Target, the UmuC domain of Schizosaccharomyces pombe DNA polymerase kappa: IVHVDCDAFYASIEELKNPKLKSLPMAVGKSVLCTANYVARKFGVRSAMPEFIARKICPDLVVIPLNLSEYAIKSKEIQNVLAQYDSNLCPASIDEFYMNLTSHLRLQELAFTVENITMVVEKIRKQVHEETGVTVSCGIAANKLLAKIASNKRKPNNQFFIPFDEIGISKFMNDLPVREVSGIG

Starting nanobody (VHH): EVQLVESGGGLVQPGGSLTLSCAASGFFVFAYRTAWYRQAPGKKRELVAAIDFDGDITYMDSVKGRFTISRDNAKNSVYLQMNSLRAEDTAVYYCARDLGGYPGDNSWGQGTLVTVSS

The predicted pose of the binder on its target:
Amino acid sequence: IVHVDCDAFYASIEELKNPKLKSLPMAVGKSVLCTANYVARKFGVRSAMPEFIARKICPDLVVIPLNLSEYAIKSKEIQNVLAQYDSNLCPASIDEFYMNLTSHLRLQELAFTVENITMVVEKIRKQVHEETGVTVSCGIAANKLLAKIASNKRKPNNQFFIPFDEIGISKFMNDLPVREVSGIG
Amino acid sequence: EVQLVESGGGLVQPGGSLTLSCAASGFFVFAYRTAWYRQAPGKKRELVAAIDFDGDITYMDSVKGRFTISRDNAKNSVYLQMNSLRAEDTAVYYCARDLGGYPGDNSWGQGTLVTVSS
């Protein structure tokens, strides 16, 4: 299972529309911020933060109103790329997707190895970036829960593979902050 | 943490109306598929209505034209307007953040009881 997570999705789309925002602390939202670019995150701005609190810790913060229709269009562009690798693609949200690469590996006559899975996931990430302009981070694991946790390990624009055996899973789980192992969500 | 809190259930006569509310926290309802399910005693939990992150809406056949799902992004809430209620609509109604897979993947509320009887 591969979990695909769009990197700072709303903010990345706004940065595509206005590249000058990449060098400014910026967040997307209204009274409550939905996401922040990586410049703003360095000041401690986080999603779900009230705007007035965010402006206190980052006075120069640029706040962009949500444009959900444009974000839905970008989400569909990403889905169209991912669907080439899994026809049963599972959108968990506007910016998160689950994939199973088993059929793709069979059709490409590739063995189910760490090397081949990693190569295909890297190809997927590059293709999403090239065709849509936004980047994604991927987690690779035996199940959806582990894959979602793995996708957060090396954000942004990266991937992480959790070995499928018990030893690899146990080692990975022991190294996590407690909050990251909390349920689906 | 993800939480969903349903309200608005109660006793209503056939032909009556109720509005169910679901207050969500820990996630933005506009970014996820949110759904109403129901479960009558001795029966499986079934999908009633869903609203997807792109605004696409699905209804089960037996409620089409009678029930309306909607959401209020500012209140981070999802609603189910139930009109022309029938005895077979009697169930516990659950709000869910539907992750597009098996029901075990969903986040669920505690449920609100709707009883339709004369």

The target site comprised a strand-and-loop segment from Cys90 to Tyr98, a largely nonpolar patch including Tyr10, Cys34, Leu66 and Leu68, and the helical residue Lys144. Residues were numbered sequentially along each chain, not by an antibody scheme. All structures and binding outcomes were computed, and none was measured experimentally.

## Mutant 1: F53W

The F53W variant was predicted to be a stronger binder than the starting design. The start had no reliable placement on the target, whereas Trp53 in CDR2 lay against target Pro91, Ala92, Ser93 and Ile94. The broad indole ring plausibly helped seat the binder there. This mutant became the baseline.

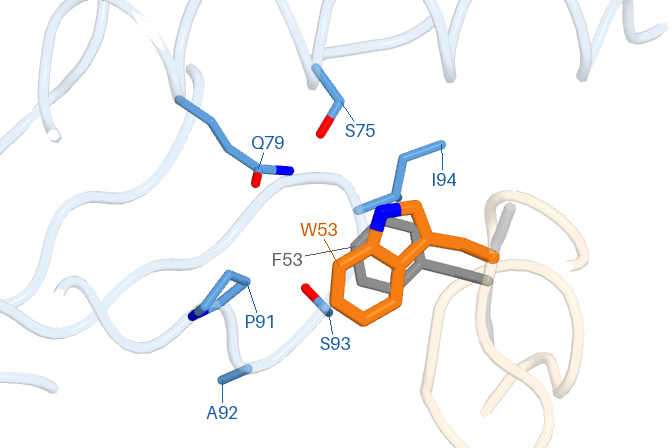
F53W beside target Pro91 to Ile94, with the old side chain gray, the new one orange and target residues blue. Each close-up shows one of several predicted models, with close polar atoms joined by dashes; the text follows the consensus of the predictions, so the two can differ.

## Mutant 2: F28W

The F28W variant was modelled to bind about as well as the baseline. In CDR1, Phe28 had touched target Cys34, and Trp28 also reached Val32, while binder Arg33 lost its hydrogen bond to the target Pro91 backbone. The larger ring brought no net benefit and was not kept.

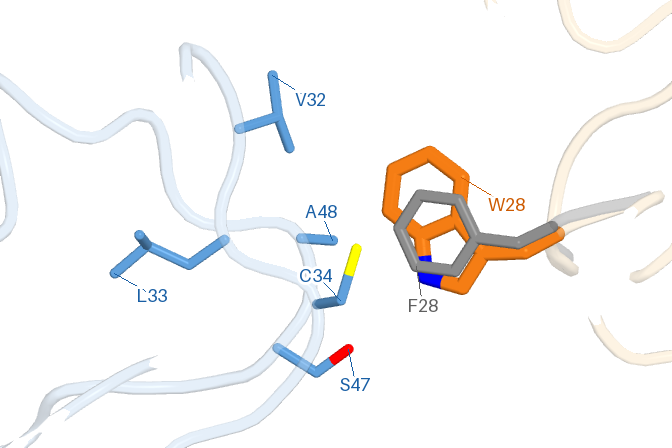
F28W with target Val32, Cys34 and Ala48.

## Mutant 3: D52K+G101A+N106Y

The computed interaction between the target and the D52K+G101A+N106Y variant was essentially unaffected. Binder positions 52 and 106 made no lasting contact before or after, and Ala101 grazed target Cys90 but no longer Lys144. Binder Tyr102 and Pro103 gained packing, perhaps offsetting lost contacts from Tyr32, Arg33 and Leu99. The baseline stood.

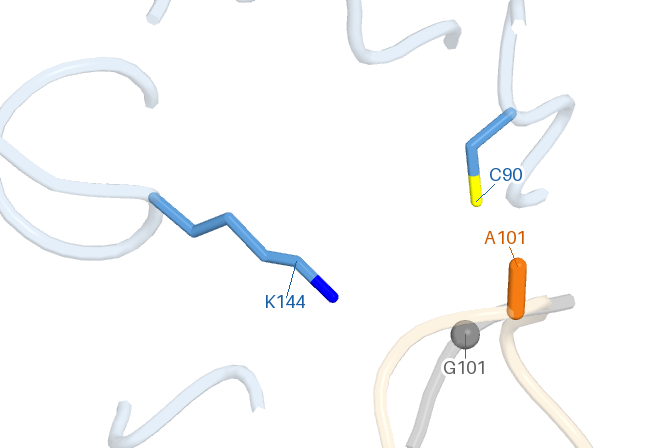
G101A with target Cys90 and Lys144.

## Mutant 4: G101A

With G101A alone, the nanobody was expected to bind less readily. The light touch on target Lys144 again disappeared, as did the contacts of binder Arg33 with Pro91 and Leu99 with Ala92, although Phe28 reached target Ala48. Glycine may allow a CDR3 shape that alanine disfavors, a cost the accompanying edits in mutant 3 may have masked. Gly101 was retained.

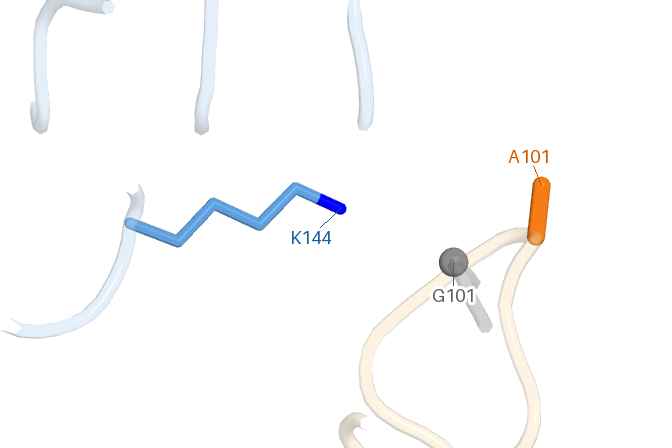
G101A near target Lys144.

## Mutant 5: A31H+Y32H+W53F

The A31H+Y32H+W53F variant was about level with the baseline in predicted binding. His31 kept the backbone hydrogen bond to target Ile94, packed against Tyr10 and Ile94, and added hydrogen bonds to Tyr10 and Asp95. His32 stayed on target Ser93 but lacked the tyrosine's bond to Glu96, and Phe53 no longer reached Ala92. Gains and losses may have cancelled, and no edit was carried forward.

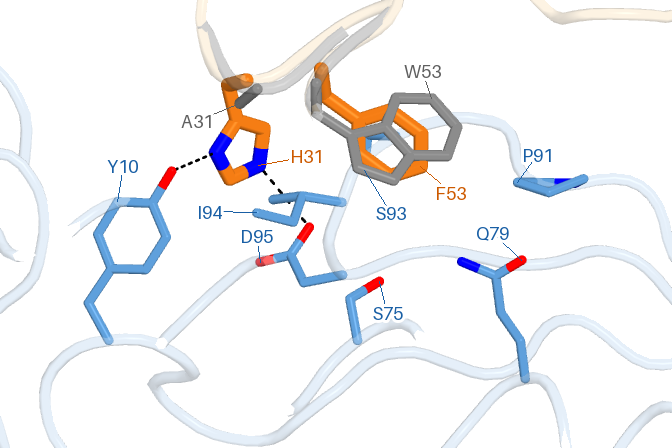
W53F and A31H with target Tyr10, Pro91, Ile94 and Asp95.

## Mutant 6: F30H+L99E

The F30H+L99E variant was predicted to bind the target better. His30 gave up the phenylalanine's contacts with target Cys34 and Leu66 but remained against Tyr10 and Leu68, and its polar ring formed a hydrogen bond to Tyr10. Where Leu99 had rested on target Ala92, Glu99 only brushed Ala92 and Tyr98, and the neighboring Gly100 backbone gained a hydrogen bond to target Lys144.

These gains apparently outweighed the hydrogen bonds lost by binder Tyr32 and Arg33, though neither edit could be credited separately. Both joined Trp53 in the baseline.

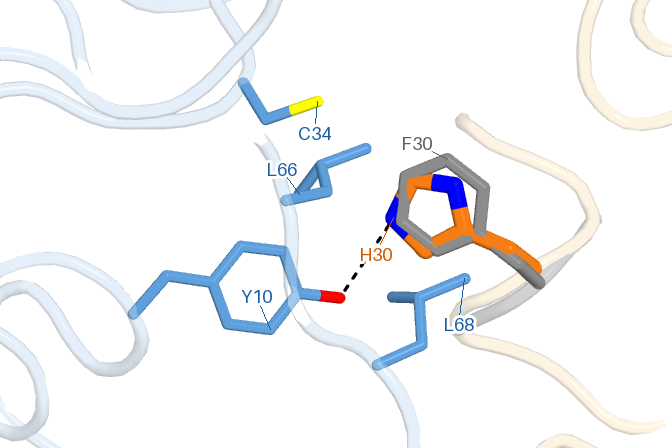
F30H among target Tyr10, Cys34, Leu66 and Leu68.

## Mutant 7: W53F

The modelled interaction with the W53F variant was largely unaffected. Either ring covered target Pro91, Ser93 and Ile94, and binder Tyr32 picked up Ala92. In this background the smaller aromatic seemed sufficient, but the baseline kept Trp53.

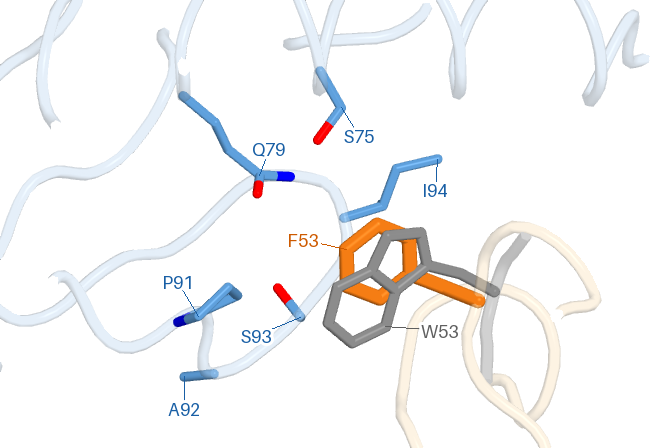
W53F beside target Pro91 to Ile94.

## Mutant 8: A31M+T58K+N106Y

Carrying A31M+T58K+N106Y, the nanobody was expected to bind more readily. Met31 preserved the backbone hydrogen bond to target Ile94 and added nonpolar packing against that residue, while binder His30 reached target Leu66. Positions 58 and 106 had no persistent contact in either form. Met31 was therefore the likeliest contributor, although it was not tested alone. All three edits entered the baseline.

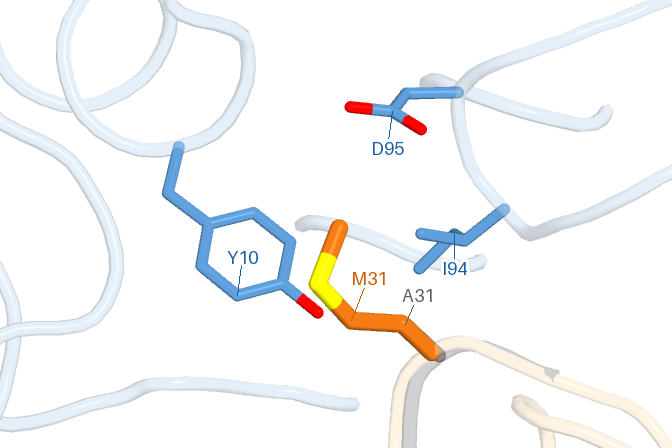
A31M with target Tyr10, Ile94 and Asp95.

## Mutant 9: M31I+W53M+D105T

The M31I+W53M+D105T variant was predicted to be a far weaker binder than the baseline. It could not be placed reliably, so its contacts offered no explanation. The edits had put a branched residue beside target Ile94, removed the ring lying on Pro91 and Ser93, and eliminated the charge that paired with Lys144. Any of these might have mattered, and none was kept.

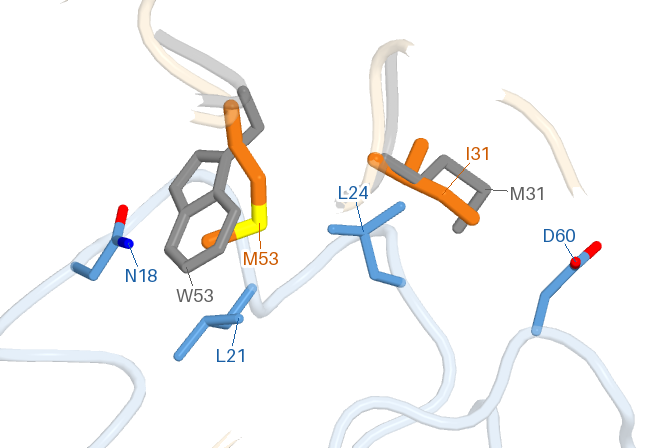
W53M and M31I near target Asn18, Leu21, Leu24 and Asp60, with the old binder overlaid on the new pose.

## Mutant 10: H30V+M31L+Y32S

The H30V+M31L+Y32S variant was computed to bind far worse. No dependable pose emerged. Valine could not reproduce the histidine's hydrogen bond to target Tyr10, leucine altered the shape facing Ile94, and serine lacked the ring that had covered Ser93. The individual costs were unresolved, and the baseline was unchanged.

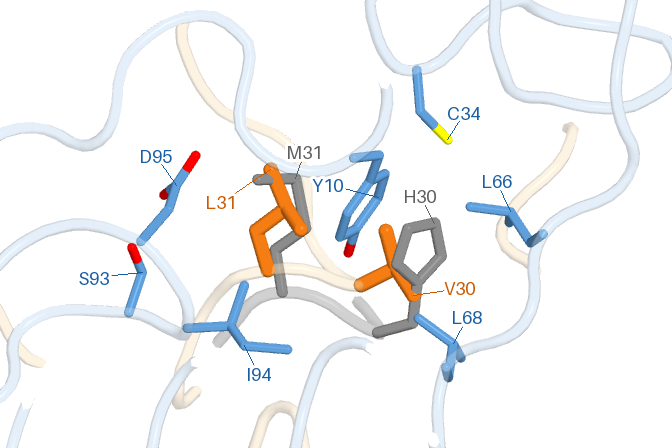
M31L and H30V with target Tyr10, Leu66, Leu68 and Ile94.

## Mutant 11: D54F+Y102G

The predicted interaction with the D54F+Y102G variant suffered. Phe54 packed against target Ala72 and Lys76, where aspartate had only skimmed Ala72. However, Gly102 lost the tyrosine's contact with target Lys144, the salt bridge from binder Asp105 disappeared, and His30 left target Leu66. Loosening CDR3 around the lysine probably cost more than the new packing supplied. The mutant was set aside.

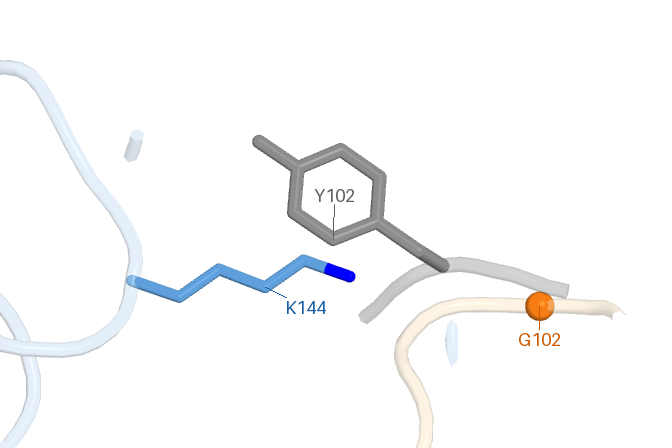
Y102G near target Lys144.

## Mutant 12: H30F+W53F

With H30F+W53F, the nanobody was expected to bind far less readily. Phe30 kept the histidine's packing partners and added target Cys34, but lost the hydrogen bond to Tyr10. Phe53 touched the same residues as tryptophan. Since W53F had been neutral in mutant 7, the missing bond was the likelier cause, possibly compounded by the smaller ring at 53. Neither edit was adopted.

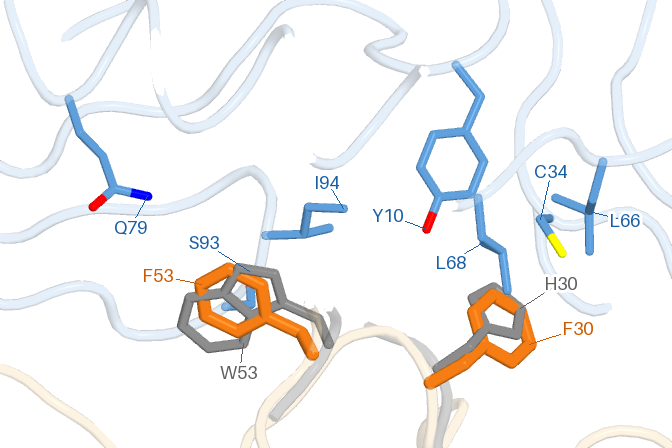
W53F and H30F with target Tyr10, Cys34, Leu68, Ser93 and Ile94.

## Mutant 13: W53F

The W53F variant, now in the Met31 background, was comparable to the baseline in computed binding. Packing on target Pro91, Ser93 and Ile94 persisted, and added contacts from binder Tyr32, Tyr102 and Asp105 brought no evident advantage. The large loss in mutant 12 thus depended on H30F, alone or together with W53F. Trp53 stayed.

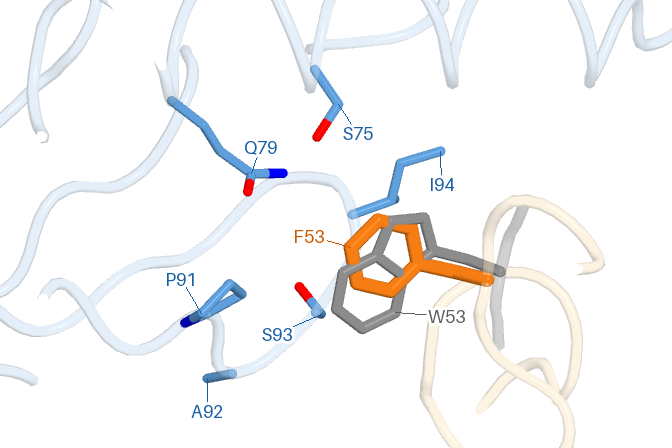
W53F with target Ser75, Gln79 and Pro91 to Ile94.

## Mutant 14: M31V

The M31V variant was modelled to bind slightly worse. Val31 kept both the backbone bond and the packing with target Ile94, and binder Trp53 gained Ala92, so the contacts did not explain the decline. A longer, unbranched side chain may fit more closely. Met31 was retained.

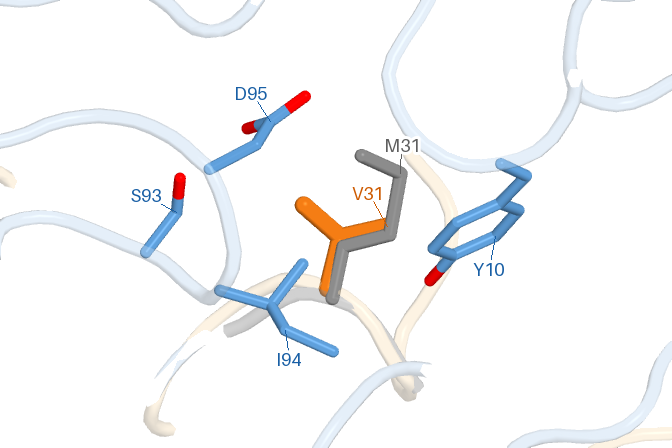
M31V with target Tyr10, Ser93, Ile94 and Asp95.

## Mutant 15: M31L+Y32L

The predicted interaction with the M31L+Y32L variant suffered greatly. Met31 and Tyr32 had lain against target Ile94 and Ser93, but with leucines the binder found no well-defined position. Branching at 31, loss of the ring at 32, or both could have been responsible. The edits were dropped.

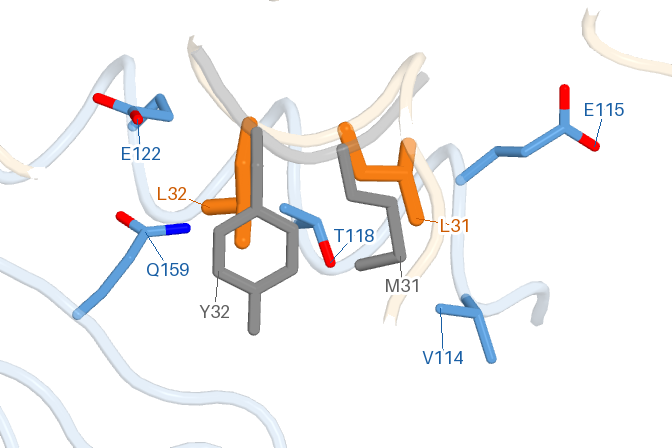
M31L and Y32L near target Val114, Glu115, Thr118 and Glu122, with the old binder overlaid on the new pose.

## Final design

The best design was mutant 8, carrying F30H+A31M+F53W+T58K+L99E+N106Y: EVQLVESGGGLVQPGGSLTLSCAASGFFVHMYRTAWYRQAPGKKRELVAAIDWDGDIKYMDSVKGRFTISRDNAKNSVYLQMNSLRAEDTAVYYCARDEGGYPGDYSWGQGTLVTVSS

Its predicted binding was far better than that of the start, and its interface was modelled with moderate confidence.

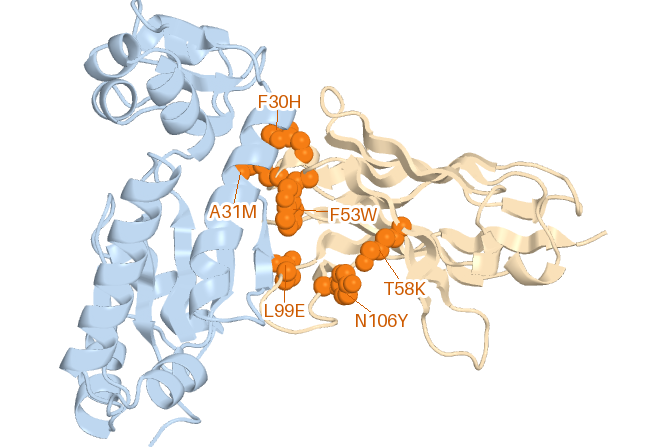
The final complex, with the target pale blue, the binder pale orange and side chains differing from the start as orange spheres.

## What the predictions favored

CDR1 carried much of the interface. The predictions favored a histidine at 30 that could both pack and hydrogen-bond with target Tyr10, a flexible methionine at 31 against Ile94, and an aromatic ring at 32 over Ser93. Phenylalanine sufficed at 28, against target Val32, Cys34 and Ala48.

In CDR2, position 53 suited an aromatic side chain over target Pro91, Ser93 and Ile94. Phenylalanine matched tryptophan when a histidine at binder position 30 or 31 bonded to Tyr10, whereas designs with neither that bond nor Trp53 fared poorly. In CDR3, the favored arrangement surrounded target Lys144 with the Gly100 backbone, the Tyr102 ring and the Asp105 charge, and kept glycine at 101.

The predictions argued against branched side chains at 31, nonaromatic residues at 32 or 53, and removing the partners of Lys144, although most of that evidence came from combined edits. Extra bulk at 28 or 54 added contacts without yielding a better design.